An arginine on a helix of the Bro-N domain-containing protein from Thiothrix marks this binding site. It stands among hydrophobic side chains, beside a target strand that pairs, backbone to backbone, with the third strand of a 74-residue minibinder. All structures and binding effects described here are computed, not measured.

Target sequence: MAAAPAQIQIRYIQEEDRILMRINTVASEEFRFWLTRRFLMRLWPVLQDALMSSPAVKQHSDYSSRQAIVAFEHERAQSKAAFNNPFRDADHLPLGTDPLLVVKAGFRHKENGALQIAFKDNHDKGVDLNLSNELLHLLCKLLDDAAQQSDWKMTALLPNITETASPVAAHQLN

Starting binder: MRFYELKEKDKEKIKIANEIFKKLFPENSEFTVKGILVDPNFIFFKTEDGLFFYVFQDKEEYKEIAKELLKIIN

The predicted pose of the binder on its target:
Amino acid sequence: MAAAPAQIQIRYIQEEDRILMRINTVASEEFRFWLTRRFLMRLWPVLQDALMSSPAVKQHSDYSSRQAIVAFEHERAQSKAAFNNPFRDADHLPLGTDPLLVVKAGFRHKENGALQIAFKDNHDKGVDLNLSNELLHLLCKLLDDAAQQSDWKMTALLPNITETASPVAAHQLN
Amino acid sequence: MRFYELKEKDKEKIKIANEIFKKLFPENSEFTVKGILVDPNFIFFKTEDGLFFYVFQDKEEYKEIAKELLKIIN
């Protein structure tokens, strides 16, 4: 079963040297995850590839046009985000109060243009999330903001969009 | 590190790949693996349904999976 997120909060927690990701739903559920630097380094290129693979972006054959469309979508998603809406505490924590340490992920493109992402710990405990293109952009923005609060220097280590067309291609180049 | 594509004729290699995938992703175990990329730090699967990756937590995990991967490379 896949959940539809309502709000996402992402913070770098210095004491843990980890990113805390909190996701709630309109059904008053909340999922809590720890993301390490090592995991984010593998997650980021896959997310960038997903942004380049959206239906609106794929309609253009020219790479420069695709990048421009993604950048425009990113700006629109940020403008639409309710930055002043506080993260609402949920009544139910289906995965427990302690954040799960995420070590694996799965990615499936849905027919409606949404991306289904599974985040799971080493015991296969986790959740499948259906992300609209708008929420995917927000997720990327929040991850980038949180990583910039750290000493991880992710901007110097993350491949650019041109090098992350697929995980195989990104691996070969790096 | 090289992406290894599994060809339909290689039924034994596909069986090994599916067993590794089932171990790491038991809730998605019905999918057939189409390709594998492995690195000492992570393993990546291309399946008929999507893309999946797992970040190894220690060297012993990698060593155990690497032993099975030698059967596929050969």

## Step 1: L51S

Binder L51, on the third strand, makes a backbone hydrogen bond with target F107. Given L51S, the model would expect greatly diminished binding, so the starting design remains the running best. The variant cannot be placed reliably on the target. Serine can form the same backbone bond, which suggests that the leucine side chain helps hold this end of the strand in position.

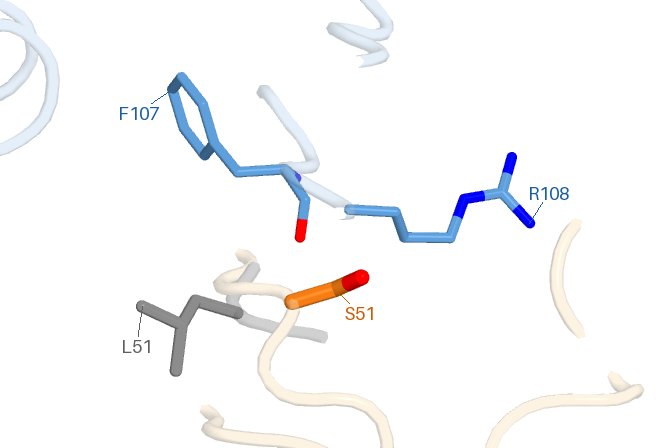
L51S laid onto the earlier design's pose, with the old side chain in gray, the new one in orange, and target F107 and R108 in blue. In every panel, a dashed line is a polar contact in that particular model; some don't hold up in repeat predictions, and the text doesn't count them.

## Step 2: G50N

Binder G50, in the loop leading into that strand, only grazes target F107 and R108. The G50N variant is thought to leave this binder far less able to bind the target, and it is dropped. No dependable bound structure emerges, so contacts cannot explain the loss. A short polar amide may suit either the loop or the facing surface poorly.

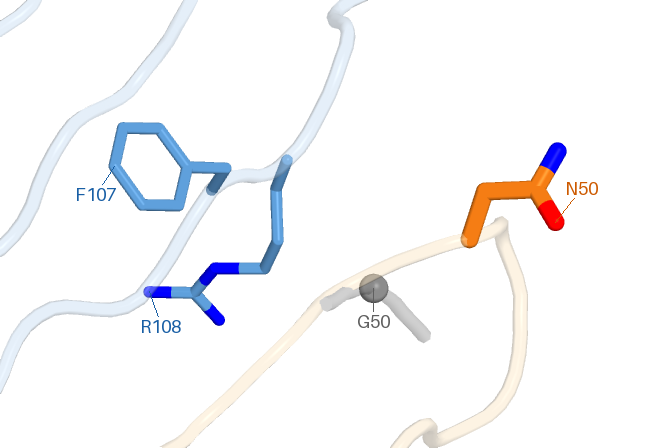
G50N laid onto the earlier design's pose, beside target F107 and R108.

## Step 3: F53M

Binder F53, midway along the third strand, lies against target F39, R42, L43, V46, A105 and F107, and pairs with the backbone of A105. In the event of F53M, affinity for the target will probably increase greatly, and this variant becomes the running best.

M53 keeps the backbone bond but packs against a smaller patch, target F39 and R42. Elsewhere, binder D39 gains a salt bridge to target R42, binder F44 meets the same arginine, and binder N41 reaches target R38. Binder E27 loses its packing with target D124, and binder F56 its backbone hydrogen bond to target R38. A flexible side chain in place of a rigid ring may let the neighbouring binder residues settle against the target helix.

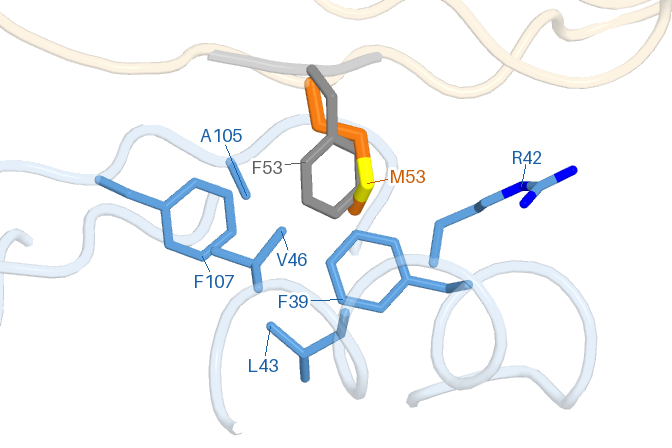
F53M among target F39, R42, L43, V46, A105 and F107.

## Step 4: D39E

Binder D39, on the first strand, now forms a salt bridge with target R42. With D39E, the model expects diminished binding, and aspartate stays. Glutamate preserves the bridge, and binder M53 even gains contact with target F107, so the contacts do not account for the decline. Possibly the longer side chain pays more to adopt the same pairing.

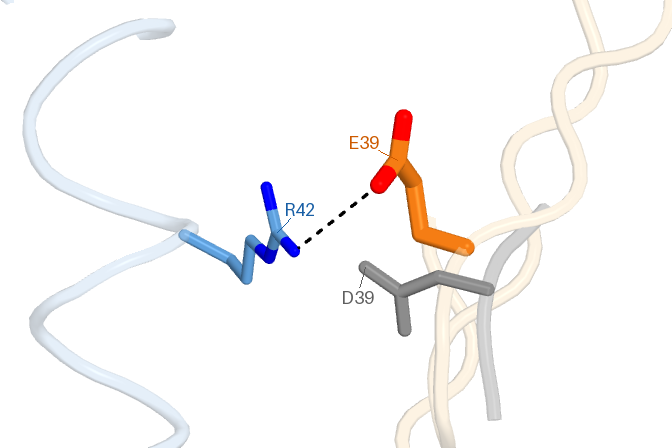
D39E beside target R42.

## Step 5: L51E

In the running best, binder L51 rests on target V46 and F107 while bonding to the F107 backbone. The L51E variant is thought to be less able to bind, and it is set aside.

E51 retains both interactions with F107 and adds a hydrogen bond to target H109, but leaves V46. Binder N41 and F44 lose their contacts with the target helix, while binder E27 and M53 gain target D124 and L43, respectively. The new polar bond apparently cannot repay the cost of putting a charge where leucine covered a hydrophobic patch.

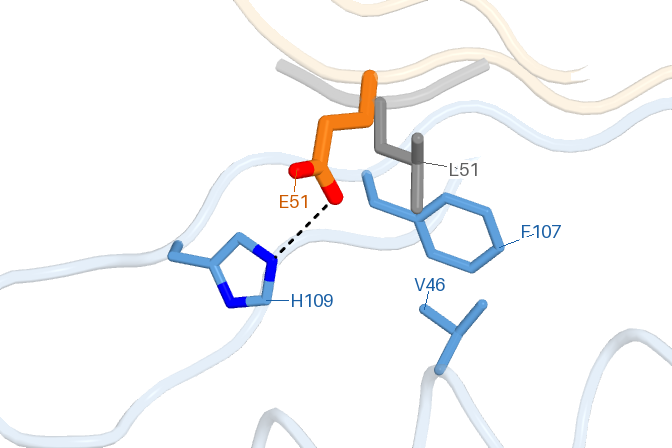
L51E with target V46, F107 and H109.

## Step 6: L51F

The same binder leucine, lying against target V46 and F107, is replaced by phenylalanine. With L51F, predicted affinity falls sharply, so leucine is retained.

F51 keeps the backbone bond and touches V46, but no longer packs against F107, and the binder shifts on the target. Binder F31, L37 and M53 pick up target R108, I161 and L43, respectively, while binder Y54 loses a hydrogen bond to target N122. Taken with serine and glutamate, this suggests that the position needs leucine's size and shape as well as its hydrophobicity.

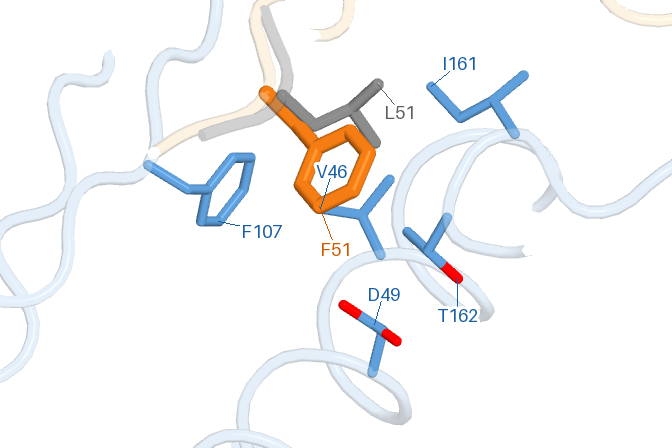
L51F with the old binder laid onto the new pose, showing target V46, D49, F107, I161 and T162.

## Step 7: D49L

Binder D49, in the loop before the third strand, lies against target R108 and forms a salt bridge with it. Given D49L, the model would expect much weaker binding, and the running best stands. Leucine makes only glancing contact with the arginine. The likely cost is the lost charge pair, for which a hydrocarbon side chain offers no substitute.

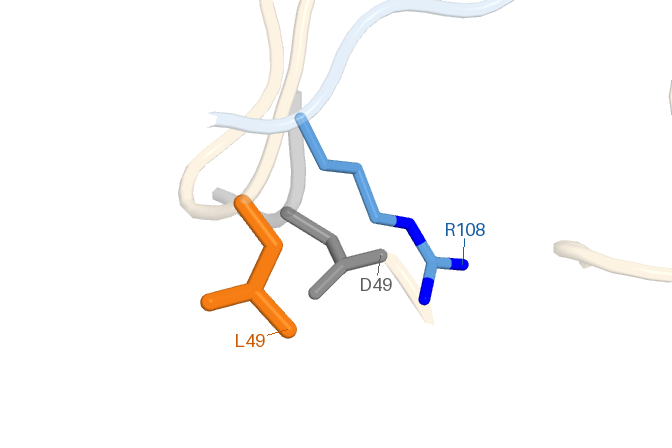
D49L beside target R108.

## Step 8: G50M

Binder G50 just brushes target F107 in the running best. The G50M variant is thought to leave the binder better able to bind, and it is carried forward with F53M.

M50 stretches across target G106, F107 and R108. Binder E27 regains its packing with target D124, while binder F52 loses contact with target G106. Glycine is evidently not required in this loop. The contrast with asparagine suggests that a long, nonpolar side chain can cover the target strand in a way that a short, polar one cannot.

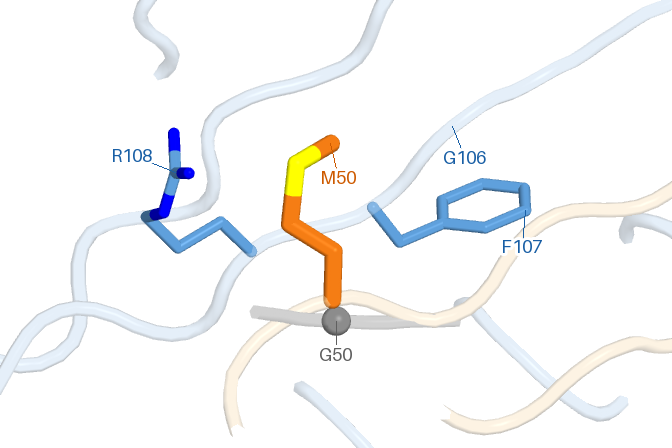
G50M with target G106, F107 and R108.

## Step 9: N41Y

Binder N41, in the loop between the first two strands, touches target R38. In the event of N41Y, predicted affinity rises, and the replacement joins the running best. Tyrosine also lies against R38, and the backbone of binder F56 recovers its hydrogen bond to that arginine, although binder Q57 loses contact with target N122. The larger side chain probably gives R38 a broader surface to rest on.

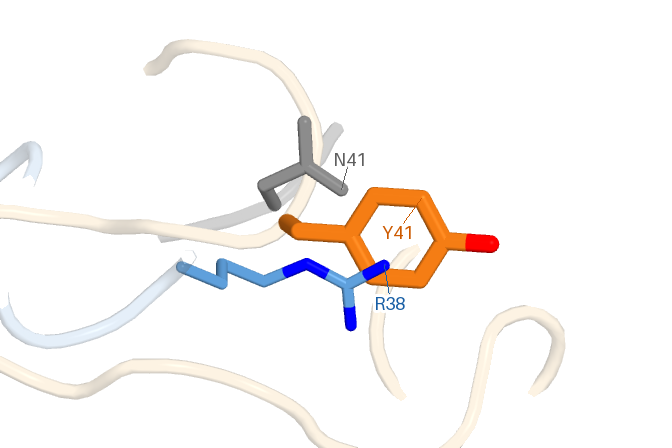
N41Y beside target R38.

## Step 10: K11L

Binder K11 sits on the first helix and has no persistent contact with the target. Given K11L, the model would expect essentially unaltered binding, so lysine stays. Leucine makes no lasting contact either, which is probably why removing the charge matters so little.

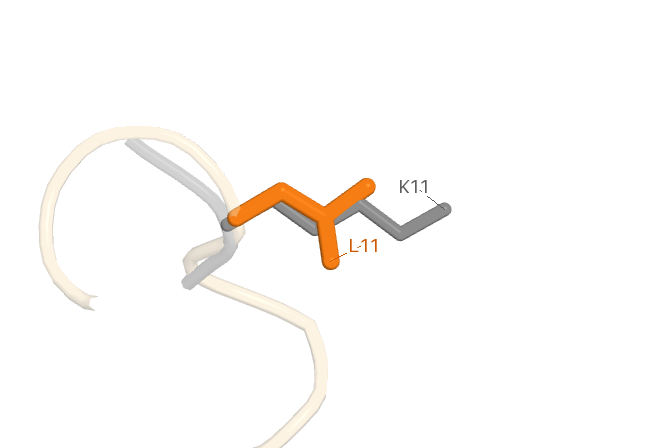
K11L, with no target residue close enough to be drawn.

## Step 11: F42A

Binder F42, on the second strand, leans against target R42. The F42A variant is thought to bind the target better, and it becomes the running best. Alanine still touches the arginine, and binder P40 and V55 now pack against it too. As with F53M, removing a ring may give the surrounding binder residues room to close around R42.

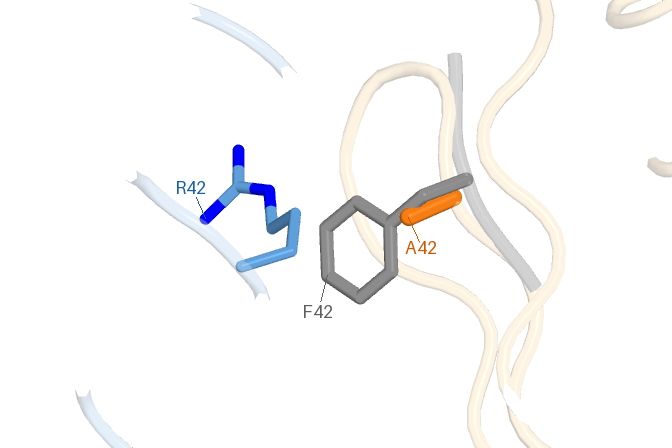
Binder replacement F42A beside target R42.

## Step 12: Y41R

Binder Y41 rests against target R38. In the event of Y41R, predicted affinity stays about level, and tyrosine is kept. Arginine maintains the packing but brings a positive charge near R38, and the hydrogen bond from the binder's F56 backbone disappears. Contact along a large side chain may matter enough here to mask both apparent drawbacks.

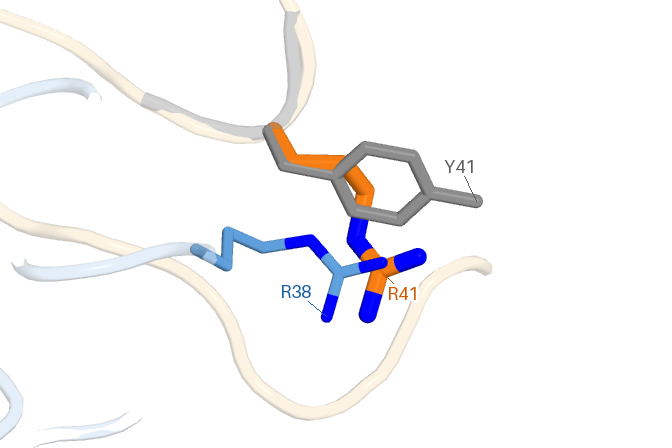
Y41R beside target R38.

## Step 13: Y41F

This replacement removes the hydroxyl from binder Y41, which lies on target R38. Given Y41F, the model would expect much the same binding, and the running best is unchanged. Phenylalanine preserves the contact, implying that the hydroxyl adds little. Together with the arginine result, it points to size as the useful property.

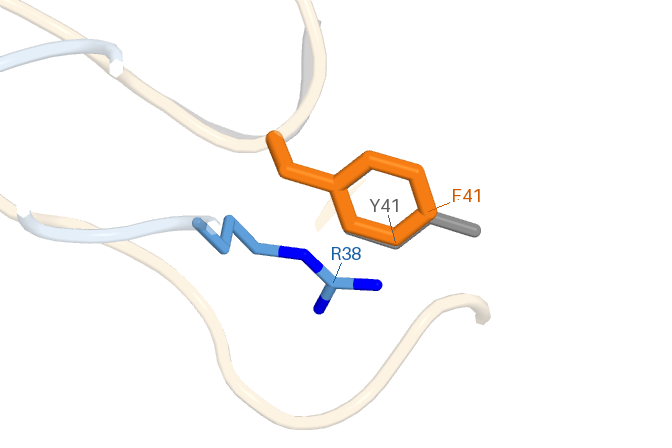
Y41F beside target R38.

## Step 14: M1I

Binder M1, at the start of the chain, touches target V46. The M1I variant is thought to leave the binder about as able to bind as before, and it is not adopted. Isoleucine has no stable target contact, and binder P40 stops packing against target R42. Both lost contacts therefore seem to contribute little.

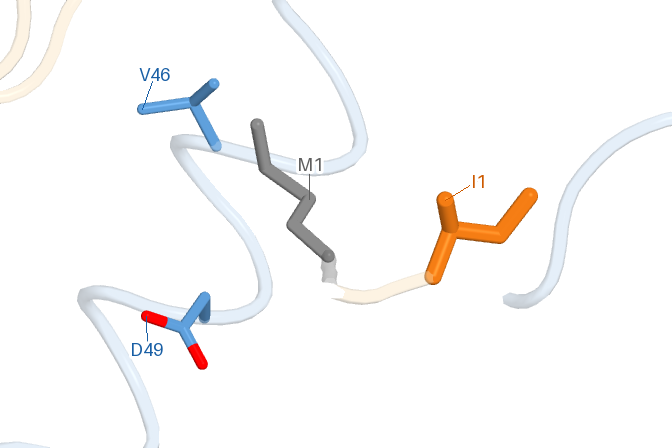
M1I with target V46 and D49.

## Step 15: Y54H

Binder Y54, on the third strand, lies along target K104. With Y54H, modelled affinity roughly stays put, so tyrosine remains. Histidine meets the same lysine, suggesting that a smaller, more polar ring supplies enough surface on this face of the strand.

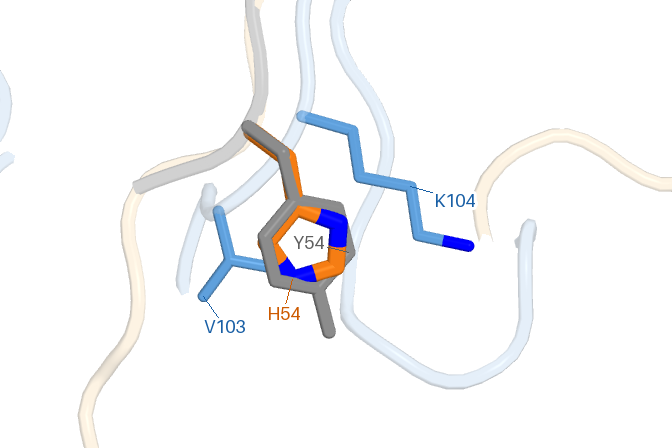
Y54H with target V103 and K104.

## The resulting design and its interface

The best design overall is F53M+G50M+N41Y+F42A. It is predicted to bind far better than the starting binder, and its interface is modelled with confidence.

Final binder: MRFYELKEKDKEKIKIANEIFKKLFPENSEFTVKGILVDPYAIFFKTEDMLFMYVFQDKEEYKEIAKELLKIIN

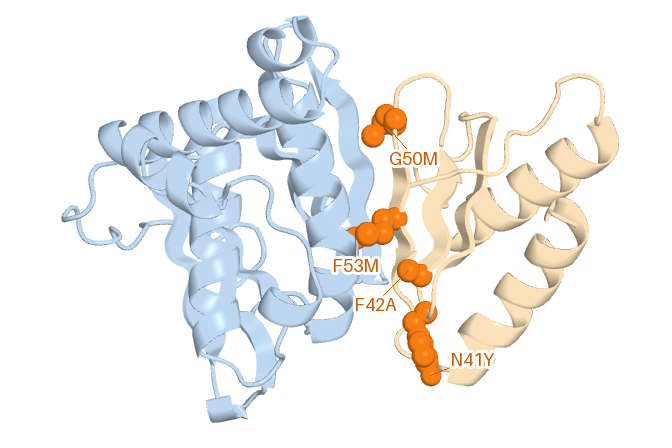
The whole final complex, with the target in pale blue, the binder in pale orange, and side chains that differ from the start as orange spheres.

The predictions favor a binder built around strand pairing, with the backbones of binder positions 51, 53 and 55 bonded to target F107, A105 and V103. Side chains on that face also cover the target helix. Leucine is preferred at 51, against target V46 and F107, and flexible methionine at 53, against target F39, R42, L43 and F107. Binder V55 touches target R38, F39 and R42, but was not varied. In the preceding loop, the model favors methionine at 50 and aspartate at 49, the latter paired with target R108.

Near the helix arginines, the predictions favor a small side chain at binder position 42, facing target R42, and a large one at 41, facing target R38, where tyrosine, phenylalanine and arginine serve about equally. Binder positions 1, 11 and 54 each tolerate the one replacement tried. The choices to avoid, by these predictions, are phenylalanine at binder positions 42 and 53, glutamate at 39, leucine in place of the acid at 49, asparagine at 50, and a small polar, acidic or aromatic substitute for leucine at 51.